# An antibody Fv against a Sphingomonas DUF3168 domain-containing protein

Target, the DUF3168 domain-containing protein from Sphingomonas: MSSPIAAAELGIFDALSAGVTLAPVFQDVPDGTTAPIVILAELSGDPIGGKGSRSLRLSLTVTTEVWQEQRQPILDLQEEVRVAIDGRKLLVDGYEVTMISAGSEARQVGPAQYFGTSTFDGFVTPA

Starting Fv, numbered sequentially along each chain: VH: QVKLVESGGGVVQPGRSLRLSCEASGFTFSDYHMHWVRQAPGKGLEWVAVILAATGSKYYADSVKGRFTISRDNSKNTVFMQMDSLRAEDTAVYYCHRLNYRGGYLDSYWGQGTLVTVSS VL: DIQMTQSPSTLSASVGDRVTITCRASQSILDMLAWYQQKAGKAPKLLIYKASTLESGVPSRFSGSGSETDFTLTISSLQPDDVATYYCQQYLGTTSTFGQGTKVEIK

A model of the two together, with the target as the first chain:
């Protein structure tokens, strides 16, 4: 991969998949997939520096969902997501990716259904 | 090498308490969820409890909720199960079970088991 | 809780026979299913995980298939060493459950 955003996507997905044990991690969710689930929902990048720079400022959203009556399972899942990537330096395809937790929230969306959002800020630079 | 060694089993009367221990070695204990699984004589496997690595959160089978408490001491590489208000149907071999799906592989290790007999 | 229903309870077959054991989940567990072999007096041994992935060191006569709710363990040619009780286990999420077990015997 030669694109910085593509390298960041791959590195983050691999880190989440290796660190999260309480749910499968997806980039593209198949029809009929159920909870628990972690989704790499959004990754965007803004150029850093002048024209031709390959470095980006990154914004990442990871969503989580569990089908449980109690709140604790979504909090457990969100902590795994955070630990998997927060403050870690990821080396992938000639780039270095660093993501820092910017916050998380979880809300009950049904009697036995919780939905979570975890956000991260970071950057990708040539390694 | 991964090693799990249970202890604390024995014969007790109904209504009494017993504490099981499982001492772990050969891995970074604090990184792993730890489970208890039991098997009554001549019966199948029954999942009993888990304590999570990251949060320390505890989950129980309905059959033991309110009576059993799982805990861990990461400085001693040990998982415990406090069993209160024991009943005859709690008679089983209790296994310490390291179960974690991570990085495309299922990590599933078992101890030798410790026998708990609840009888009057 | 996710219930796992395993069938048959007991199975008798001859050496060399193809043996099939089934396991059904009360709701989708994706492919998060493991198969174990347990011999008398021993702890269970992992055979298969992720429904169809063979654990290292397990003979190739063992195979698994299925997804979502319906799963199958197959022994292509039963051997005397395969006399044991077999269990399925779901491991989706924070908790786990086992099937009731299948005792495999040689005729």
């Amino acid at each position: 991969m030669s694109s910085p955003i593509a390298a960041a996507e791959l590195g983050i997905f691999d880190a989440l998949s290796a660190g999260v044990t309480l749910a499968p991690v997806f980039q593209d969710v198949p029809d009929g997939t159920t909870a628990p689930i972690v989704i790499l929902a959004e990754l965007s990048g803004d150029p850093i520096g002048g024209k031709g720079s390959r470095s980006l400022r990154l914004s990442l959203t990871v969503t989580t969902e569990v089908w449980q009556e109690q709140r604790q399972p979504i909090l457990d899942l969100q902590e795994e997501v955070r630990v998997a990537i927060d403050g870690r330096k990821l080396l992938v395809d000639g780039y270095e990716v660093t993501m820092i937790s910017a916050g998380s929230e979880a809300r009950q969306v049904g009697p036995a259904q919780y939905f979570g959002t975890s956000t991260f800020d970071g950057f990708v630079t040539p390694a | 090498q991964v090693k799990l060694v249970e202890s604390g089993g024995g014969v007790v009367q109904p209504g009494r308490s017993l504490r099981l221990s499982c001492e772990a070695s050969g891995f970074t204990f604090s990184d792993y969820h730890m489970h208890w699984v039991r098997q009554a004589p001549g019966k199948g496997l029954e999942w009993v409890a888990v304590i999570l690595a990251a949060t320390g959160s505890k989950y129980y089978a309905d059959s033991v909720k309110g009576r059993f408490t799982i805990s861990r001491d990461n400085s001693k590489n040990t998982v415990f199960m406090q069993m209160d208000s024991l009943r005859a149907e709690d008679t089983a071999v209790y296994y310490c079970h390291r179960l974690n799906y991570r990085g495309g592989y299922l990590d599933s290790y078992w101890g030798q088991g410790t026998l708990v007999t609840v009888s009057s | 809780d996710i219930q796992m229903t395993q069938s048959p309870s007991t199975l008798s077959a001859s050496v060399g026979d193809r043996v099939t054991i089934t396991c059904r989940a009360s709701q989708s567990i994706l492919d998060m299913l493991a198969w174990y072999q347990q011999k008398a007096g021993k702890a269970p041994k992992l055979l298969i995980y992720k429904a169809s992935t063979l654990e290292s060191g397990v003979p190739s006569r063992f195979s698994g298939s299925g997804s979502e709710t319906d799963f199958t363990l197959t022994i292509s040619s039963l051997q005397p060493d395969d006399v044991a009780t077999y269990y399925c286990q779901q491991y989706l999420g924070t908790t786990s459950t086992f099937g009731q077990g299948t005792k495999v015997e040689i005729k």

No binder described here was made or assayed; all structures and binding effects were predicted.

## CDR-H1 and CDR-H2

Mutating heavy-chain serine 57 to glycine was predicted to make the Fv bind the target worse. In the parent sequence, this CDR-H2 serine formed hydrogen bonds with Gln72 and Asp76 on a target helix. The design could not be placed on the target with confidence. Glycine has no hydroxyl and makes the backbone more flexible, and either difference may have mattered.

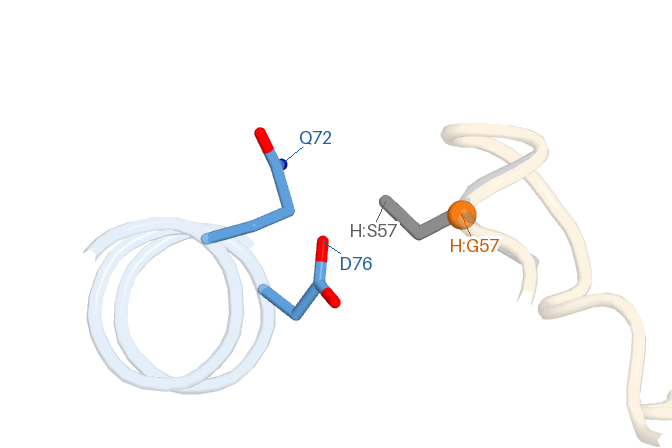
Heavy-chain serine 57 to glycine, overlaid on the parent pose near target Gln72 and Asp76, with the old side chain in gray, the new residue in orange and the target in blue. The close-ups each come from a single predicted structure, whose polar contacts are dashed; the text counts only contacts that most of the models share.

Changing heavy-chain histidine 33 to tyrosine loosened the modelled hold on the target. The CDR-H1 histidine had formed a hydrogen bond with Thr21 in a target loop, and the tyrosine design had no reliable binding orientation. The longer side chain may have been unable to keep its polar group within reach of the threonine without crowding it.

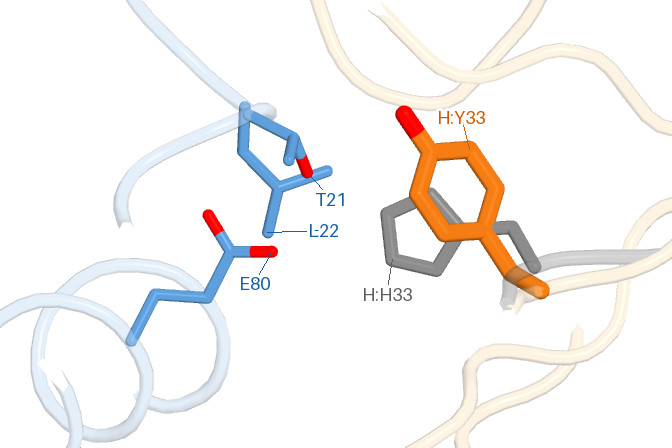
Heavy-chain histidine 33 to tyrosine, overlaid on the parent pose near target Thr21, Leu22 and Glu80.

According to the prediction, heavy-chain leucine 52 to arginine made the Fv worse at holding the target. This CDR-H2 leucine lay against both target Leu22 and Asp76. An arginine could in principle pair with the aspartate, but no dependable model of the complex emerged. A long, charged side chain was probably a poor substitute for hydrophobic contact with Leu22.

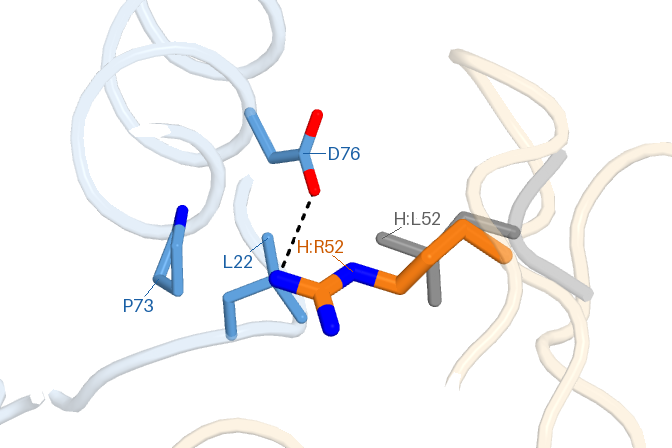
Heavy-chain leucine 52 to arginine, with target Leu22, Pro73 and Asp76.

A design combining heavy-chain serine 57 to threonine with heavy-chain tyrosine 59 to histidine was computed to be a weaker binder than the parent sequence. Both original residues formed hydrogen bonds with target Asp76, and the tyrosine also rested on Pro73. The replacements can form such bonds too, but threonine is branched and histidine has a shorter reach. The binding mode was uncertain, and the effects of the two mutations could not be separated.

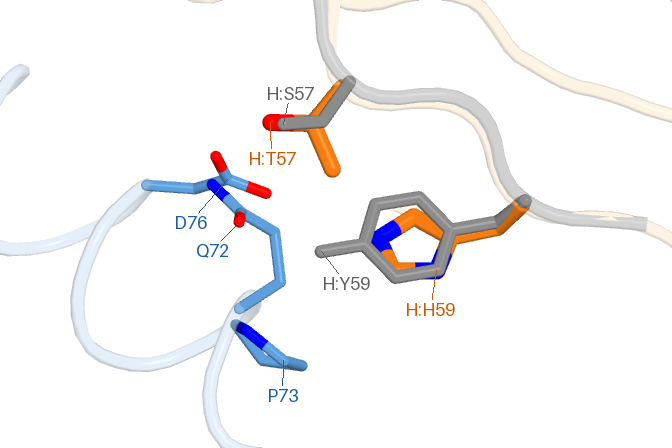
Heavy-chain serine 57 to threonine and tyrosine 59 to histidine, overlaid on the parent pose near target Gln72, Pro73 and Asp76.

## CDR-H3, the light-chain loops and their CDR-H2 neighbours

Mutating heavy-chain tyrosine 101 to glutamine was predicted to make the Fv bind the target far better. The CDR-H3 tyrosine had only grazed target Val20 and Thr21, whereas the glutamine formed a hydrogen bond with the Thr21 backbone. A flexible amide appeared to suit the exposed backbone of this loop better than a rigid ring.

Contacts also appeared in CDR-L1, where light-chain Gln27 and the backbone of light-chain Ser28 formed hydrogen bonds with target Thr34, and Gln27 settled against target Trp67. These gains suggested that the whole Fv had seated differently. The design became the parent sequence.

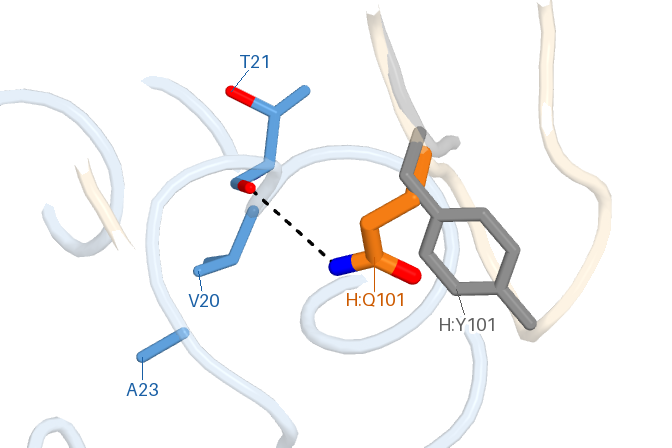
Heavy-chain tyrosine 101 to glutamine, with target Val20, Thr21 and Ala23.

Changing heavy-chain tyrosine 59 to glycine together with light-chain serine 28 to proline greatly loosened the modelled hold. Glycine removed the ring that met target Pro73 and the hydroxyl that met Asp76. Proline, which constrains the backbone and lacks an amide hydrogen, may have disturbed the backbone hydrogen bond from the serine to target Thr34. The complex could not be modelled reliably, and either mutation could have been responsible.

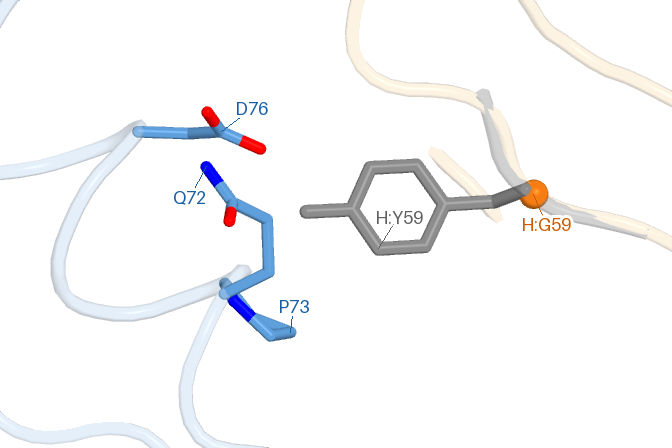
Heavy-chain tyrosine 59 to glycine, overlaid on the parent pose near target Gln72, Pro73 and Asp76.

According to the prediction, light-chain leucine 92 to isoleucine with light-chain glycine 93 to proline made the Fv much worse at holding the target. The CDR-L3 leucine had contacted target Pro24, Ala35 and Pro36, but isoleucine reached only Pro36. The new proline lay against target Leu22, which glycine had merely brushed. Meanwhile, light-chain Gln27 and Ser28 lost their hydrogen bonds to target Thr34, and Gln27 left target Trp67. Together, the mutations may have reshaped CDR-L3 enough to displace the neighbouring CDR-L1.

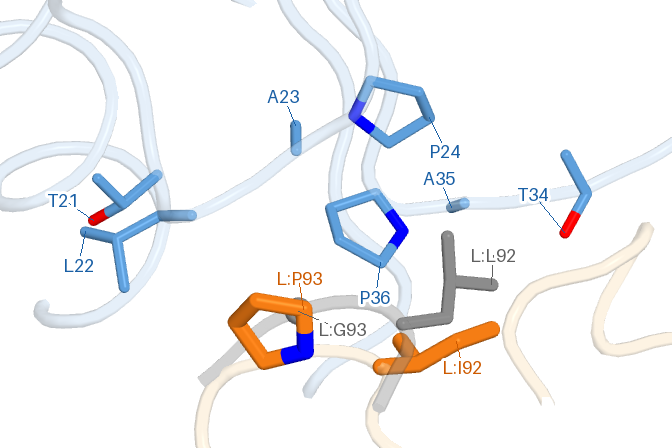
Light-chain leucine 92 to isoleucine and glycine 93 to proline, with target Leu22, Pro24, Ala35 and Pro36.

The design carrying heavy-chain tyrosine 59 to lysine and light-chain leucine 92 to valine was computed to be a far weaker binder than the parent sequence. Lysine offered a charge complementary to target Asp76 but no ring to cover Pro73. Valine was perhaps too short to span target Pro24, Ala35 and Pro36. Without a trustworthy pose, neither explanation could be confirmed.

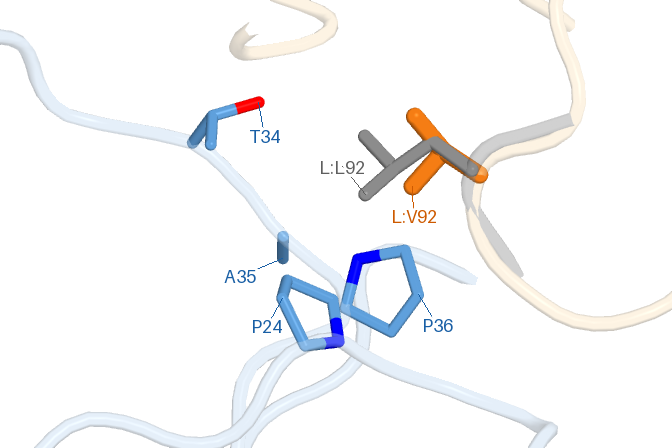
Light-chain leucine 92 to valine, overlaid on the parent pose near target Pro24, Thr34, Ala35 and Pro36.

Mutating heavy-chain serine 57 to alanine and light-chain glycine 93 to arginine was predicted to make the Fv bind much worse. Alanine, like glycine earlier, lacked the hydroxyl that met target Gln72 and Asp76. Arginine added bulk and charge at a position that had only skimmed the nonpolar target residues Leu22 and Pro36. Both were plausible liabilities, but the placement of this design remained unresolved.

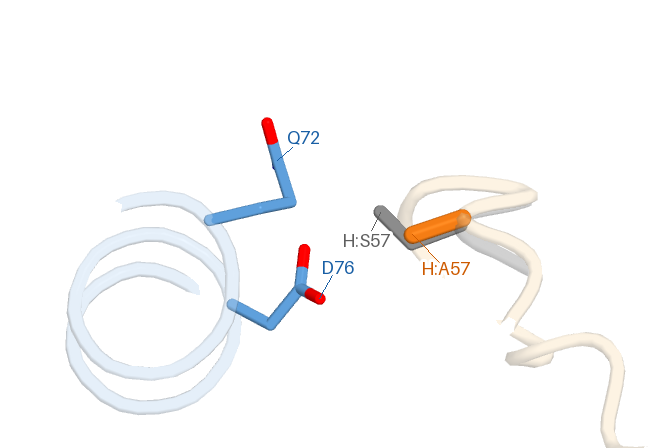
Heavy-chain serine 57 to alanine, overlaid on the parent pose near target Gln72 and Asp76.

Changing heavy-chain glycine 103 to alanine along with light-chain threonine 94 to glycine left the modelled hold far looser. The CDR-H3 glycine had formed a backbone-to-backbone hydrogen bond with target Ser17, whereas alanine made only glancing contact with Ser17 and Ala18. Its methyl group may have hindered the close approach. Removing the threonine side chain gave up most of the contact with target Leu22. Light-chain Gln27 also lost target Thr34 and Trp67, and light-chain Leu30 lost Thr34, so the changes extended beyond either mutated site.

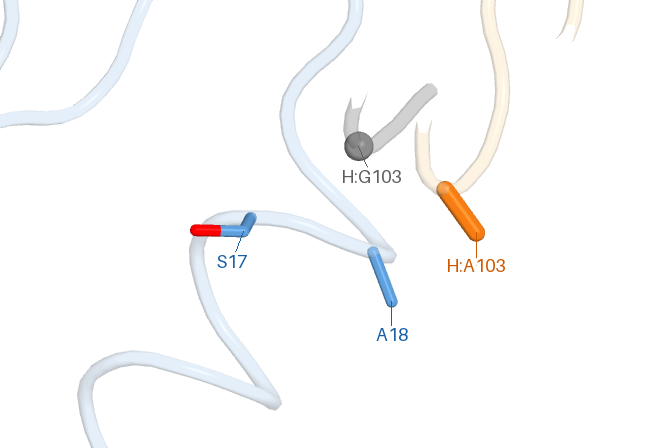
Heavy-chain glycine 103 to alanine, with target Ser17 and Ala18.

According to the prediction, heavy-chain threonine 55 to valine with heavy-chain arginine 102 to tyrosine made the Fv far worse at holding the target. The threonine had formed a hydrogen bond with target Asp76 and lain against Asp76 and Glu79. Valine has a similar shape but no hydroxyl, which may have left the aspartate short of a partner. The arginine had rested on target Thr21. No credible pose showed what the tyrosine did there, and neither mutation was isolated.

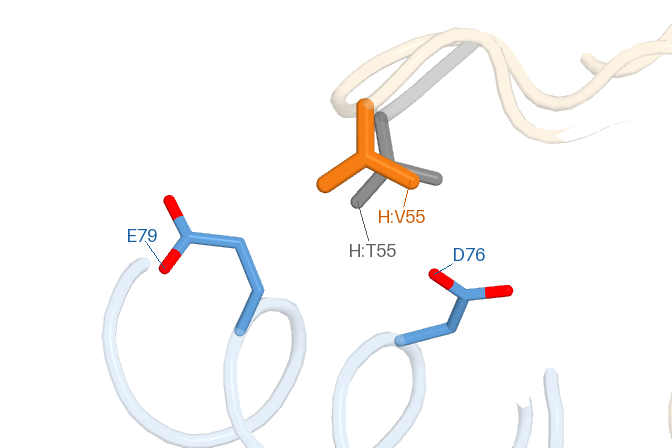
Heavy-chain threonine 55 to valine, with target Asp76 and Glu79.

The design with heavy-chain tyrosine 105 to isoleucine and light-chain glycine 93 to threonine was computed to be a stronger binder than the parent sequence. Contacts at the mutated sites did not explain this, since position 105 had no persistent target contact in either form and the threonine only brushed target Pro36.

The gains lay elsewhere. Heavy-chain Arg102 came to rest on target Ala18 and formed a hydrogen bond with the Gly19 backbone, while light-chain Met32 met target Pro24. One or both mutations may have adjusted the loops indirectly, and both were carried into the parent sequence.

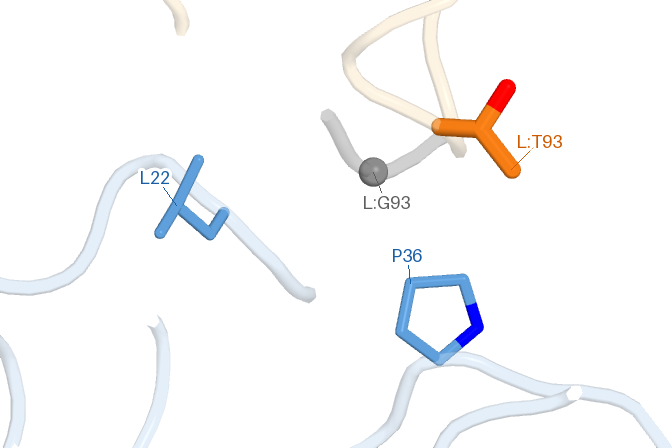
Light-chain glycine 93 to threonine, with target Leu22 and Pro36.

## The heavy-chain face along the Asp76 helix

Mutating heavy-chain tyrosine 59 to tryptophan was predicted to make the Fv bind far worse. The larger ring still met target Pro73 and also reached Gln70, but the hydrogen bond to Asp76 disappeared. Heavy-chain Thr55 lost target Glu79, heavy-chain Ser57 lost target Gln72, and light-chain Gln27 lost its bond to target Thr34. Aromatic contact alone apparently could not substitute for a well-placed hydroxyl.

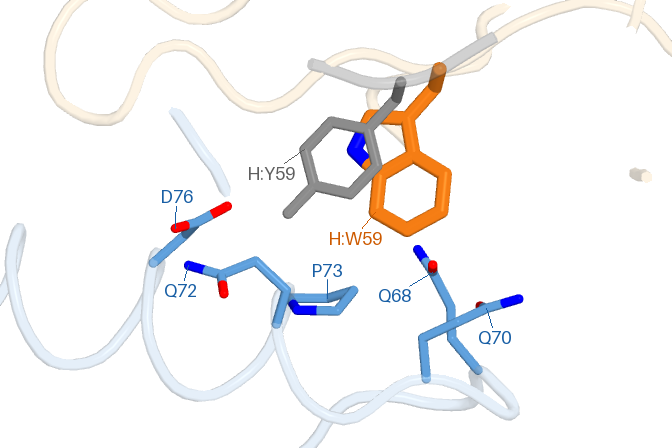
Heavy-chain tyrosine 59 to tryptophan, with target Gln70, Gln72, Pro73 and Asp76.

Changing heavy-chain tyrosine 59 to isoleucine greatly loosened the modelled hold. The shorter, nonpolar side chain kept no lasting contact with the target, giving up both Pro73 and Asp76. Light-chain Gln27 also lost its hydrogen bonds to target Thr34 and the Ala35 backbone. Tyrosine thus seemed to help position the entire Fv.

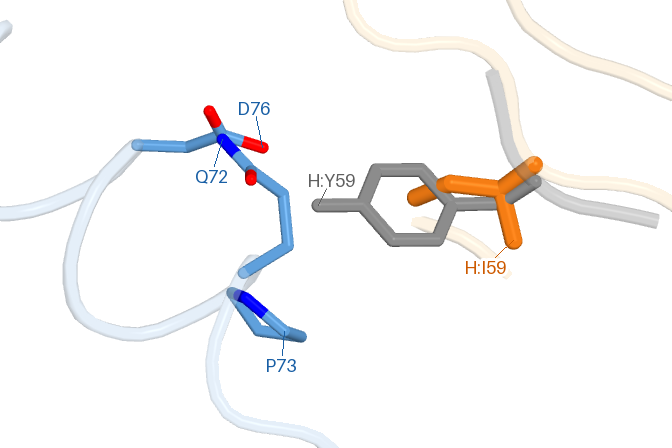
Heavy-chain tyrosine 59 to isoleucine, with target Gln72, Pro73 and Asp76.

According to the prediction, heavy-chain tyrosine 59 to leucine with light-chain leucine 92 to arginine made the Fv much worse at holding the target. The arginine stayed against target Pro24 and Pro36 and added hydrogen bonds to the Thr34 side chain and the backbone of Thr34 through Pro36. However, the new leucine made no sustained contact, heavy-chain Ser57 lost target Gln72, and light-chain Gln27 lost target Thr34 and Ala35. Removing the tyrosine could have accounted for the result, so the value of the arginine alone remained unknown.

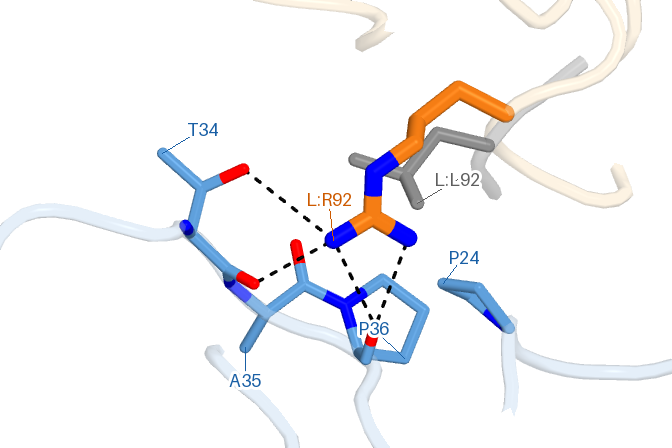
Light-chain leucine 92 to arginine, with target Pro24, Thr34, Ala35 and Pro36.

The design combining heavy-chain histidine 33 to asparagine with heavy-chain alanine 54 to valine was computed to be a far stronger binder than the parent sequence. The compact asparagine kept the hydrogen bond to target Thr21, though not the contact that histidine had with Leu22. Alanine had made no consistent contact, whereas valine lay against target Glu79, Glu80 and Val83, probably meeting the nonpolar stems of the glutamates.

Heavy-chain Ser57 lost its bond to target Gln72, and heavy-chain Arg102 its bond to target Gly19. The added helix contact offered a plausible reason for the net gain, but neither mutation was examined alone. Both were retained.

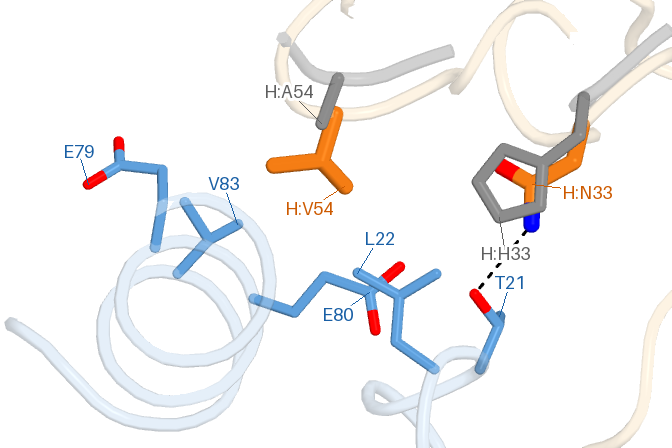
Heavy-chain histidine 33 to asparagine and alanine 54 to valine, with target Thr21, Leu22, Glu79, Glu80 and Val83.

## The whole interface

The best design carried heavy-chain Asn33, Val54, Gln101 and Ile105 and light-chain Thr93. It was predicted to bind far better than the starting Fv, with a confidently modelled interface.

Its sequence: VH: QVKLVESGGGVVQPGRSLRLSCEASGFTFSDYNMHWVRQAPGKGLEWVAVILAVTGSKYYADSVKGRFTISRDNSKNTVFMQMDSLRAEDTAVYYCHRLNQRGGILDSYWGQGTLVTVSS VL: DIQMTQSPSTLSASVGDRVTITCRASQSILDMLAWYQQKAGKAPKLLIYKASTLESGVPSRFSGSGSETDFTLTISSLQPDDVATYYCQQYLTTTSTFGQGTKVEIK

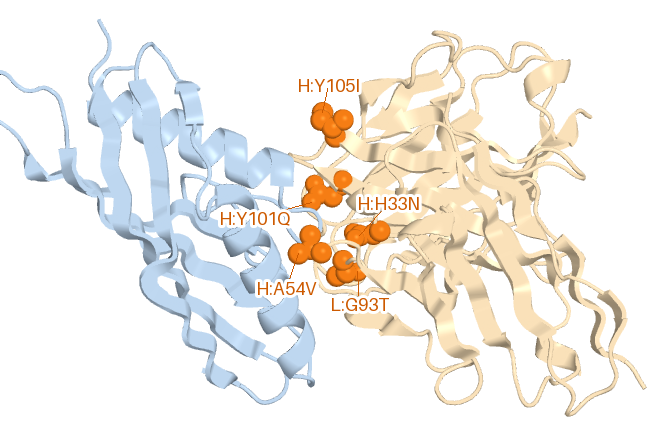
The final complex, with the target in pale blue, the Fv in pale orange and the side chains that differ from the start as orange spheres.

## What the target wants from a binder

Along the helix, the predictions favored hydroxyl groups around target Asp76, supplied by heavy-chain Thr55, Ser57 and Tyr59. Tyrosine also covered target Pro73, and every design that replaced it fared worse. Nonpolar side chains flanked this polar cluster, with heavy-chain Leu52 against target Leu22 and heavy-chain Val54 reaching toward target Val83.

From target Ser17 to Ala23, the predictions favored hydrogen bonding, much of it to backbone. Heavy-chain Gln101 met the Thr21 and Ala23 backbone, Arg102 the Ala18 backbone and Gly103 the Ser17 backbone, while Asn33 bonded to Thr21.

On the light-chain side, the favored design placed Leu30, Met32 and Leu92 against target Pro24, with Leu92 extending to target Pro36 and Thr94 resting on target Leu22. Light-chain Gln27 and Ser28 bonded to target Thr34, and the Gln27 bond was repeatedly lost in designs predicted to be weaker.

The predictions argued against removing the hydroxyls around target Asp76, placing arginine at heavy-chain position 52, or placing tyrosine at heavy-chain position 33 or 101. More tentatively, because the evidence came from paired mutations, they also argued against prolines in the contacting light-chain loops, isoleucine or valine at light-chain position 92, and added bulk at heavy-chain Gly103.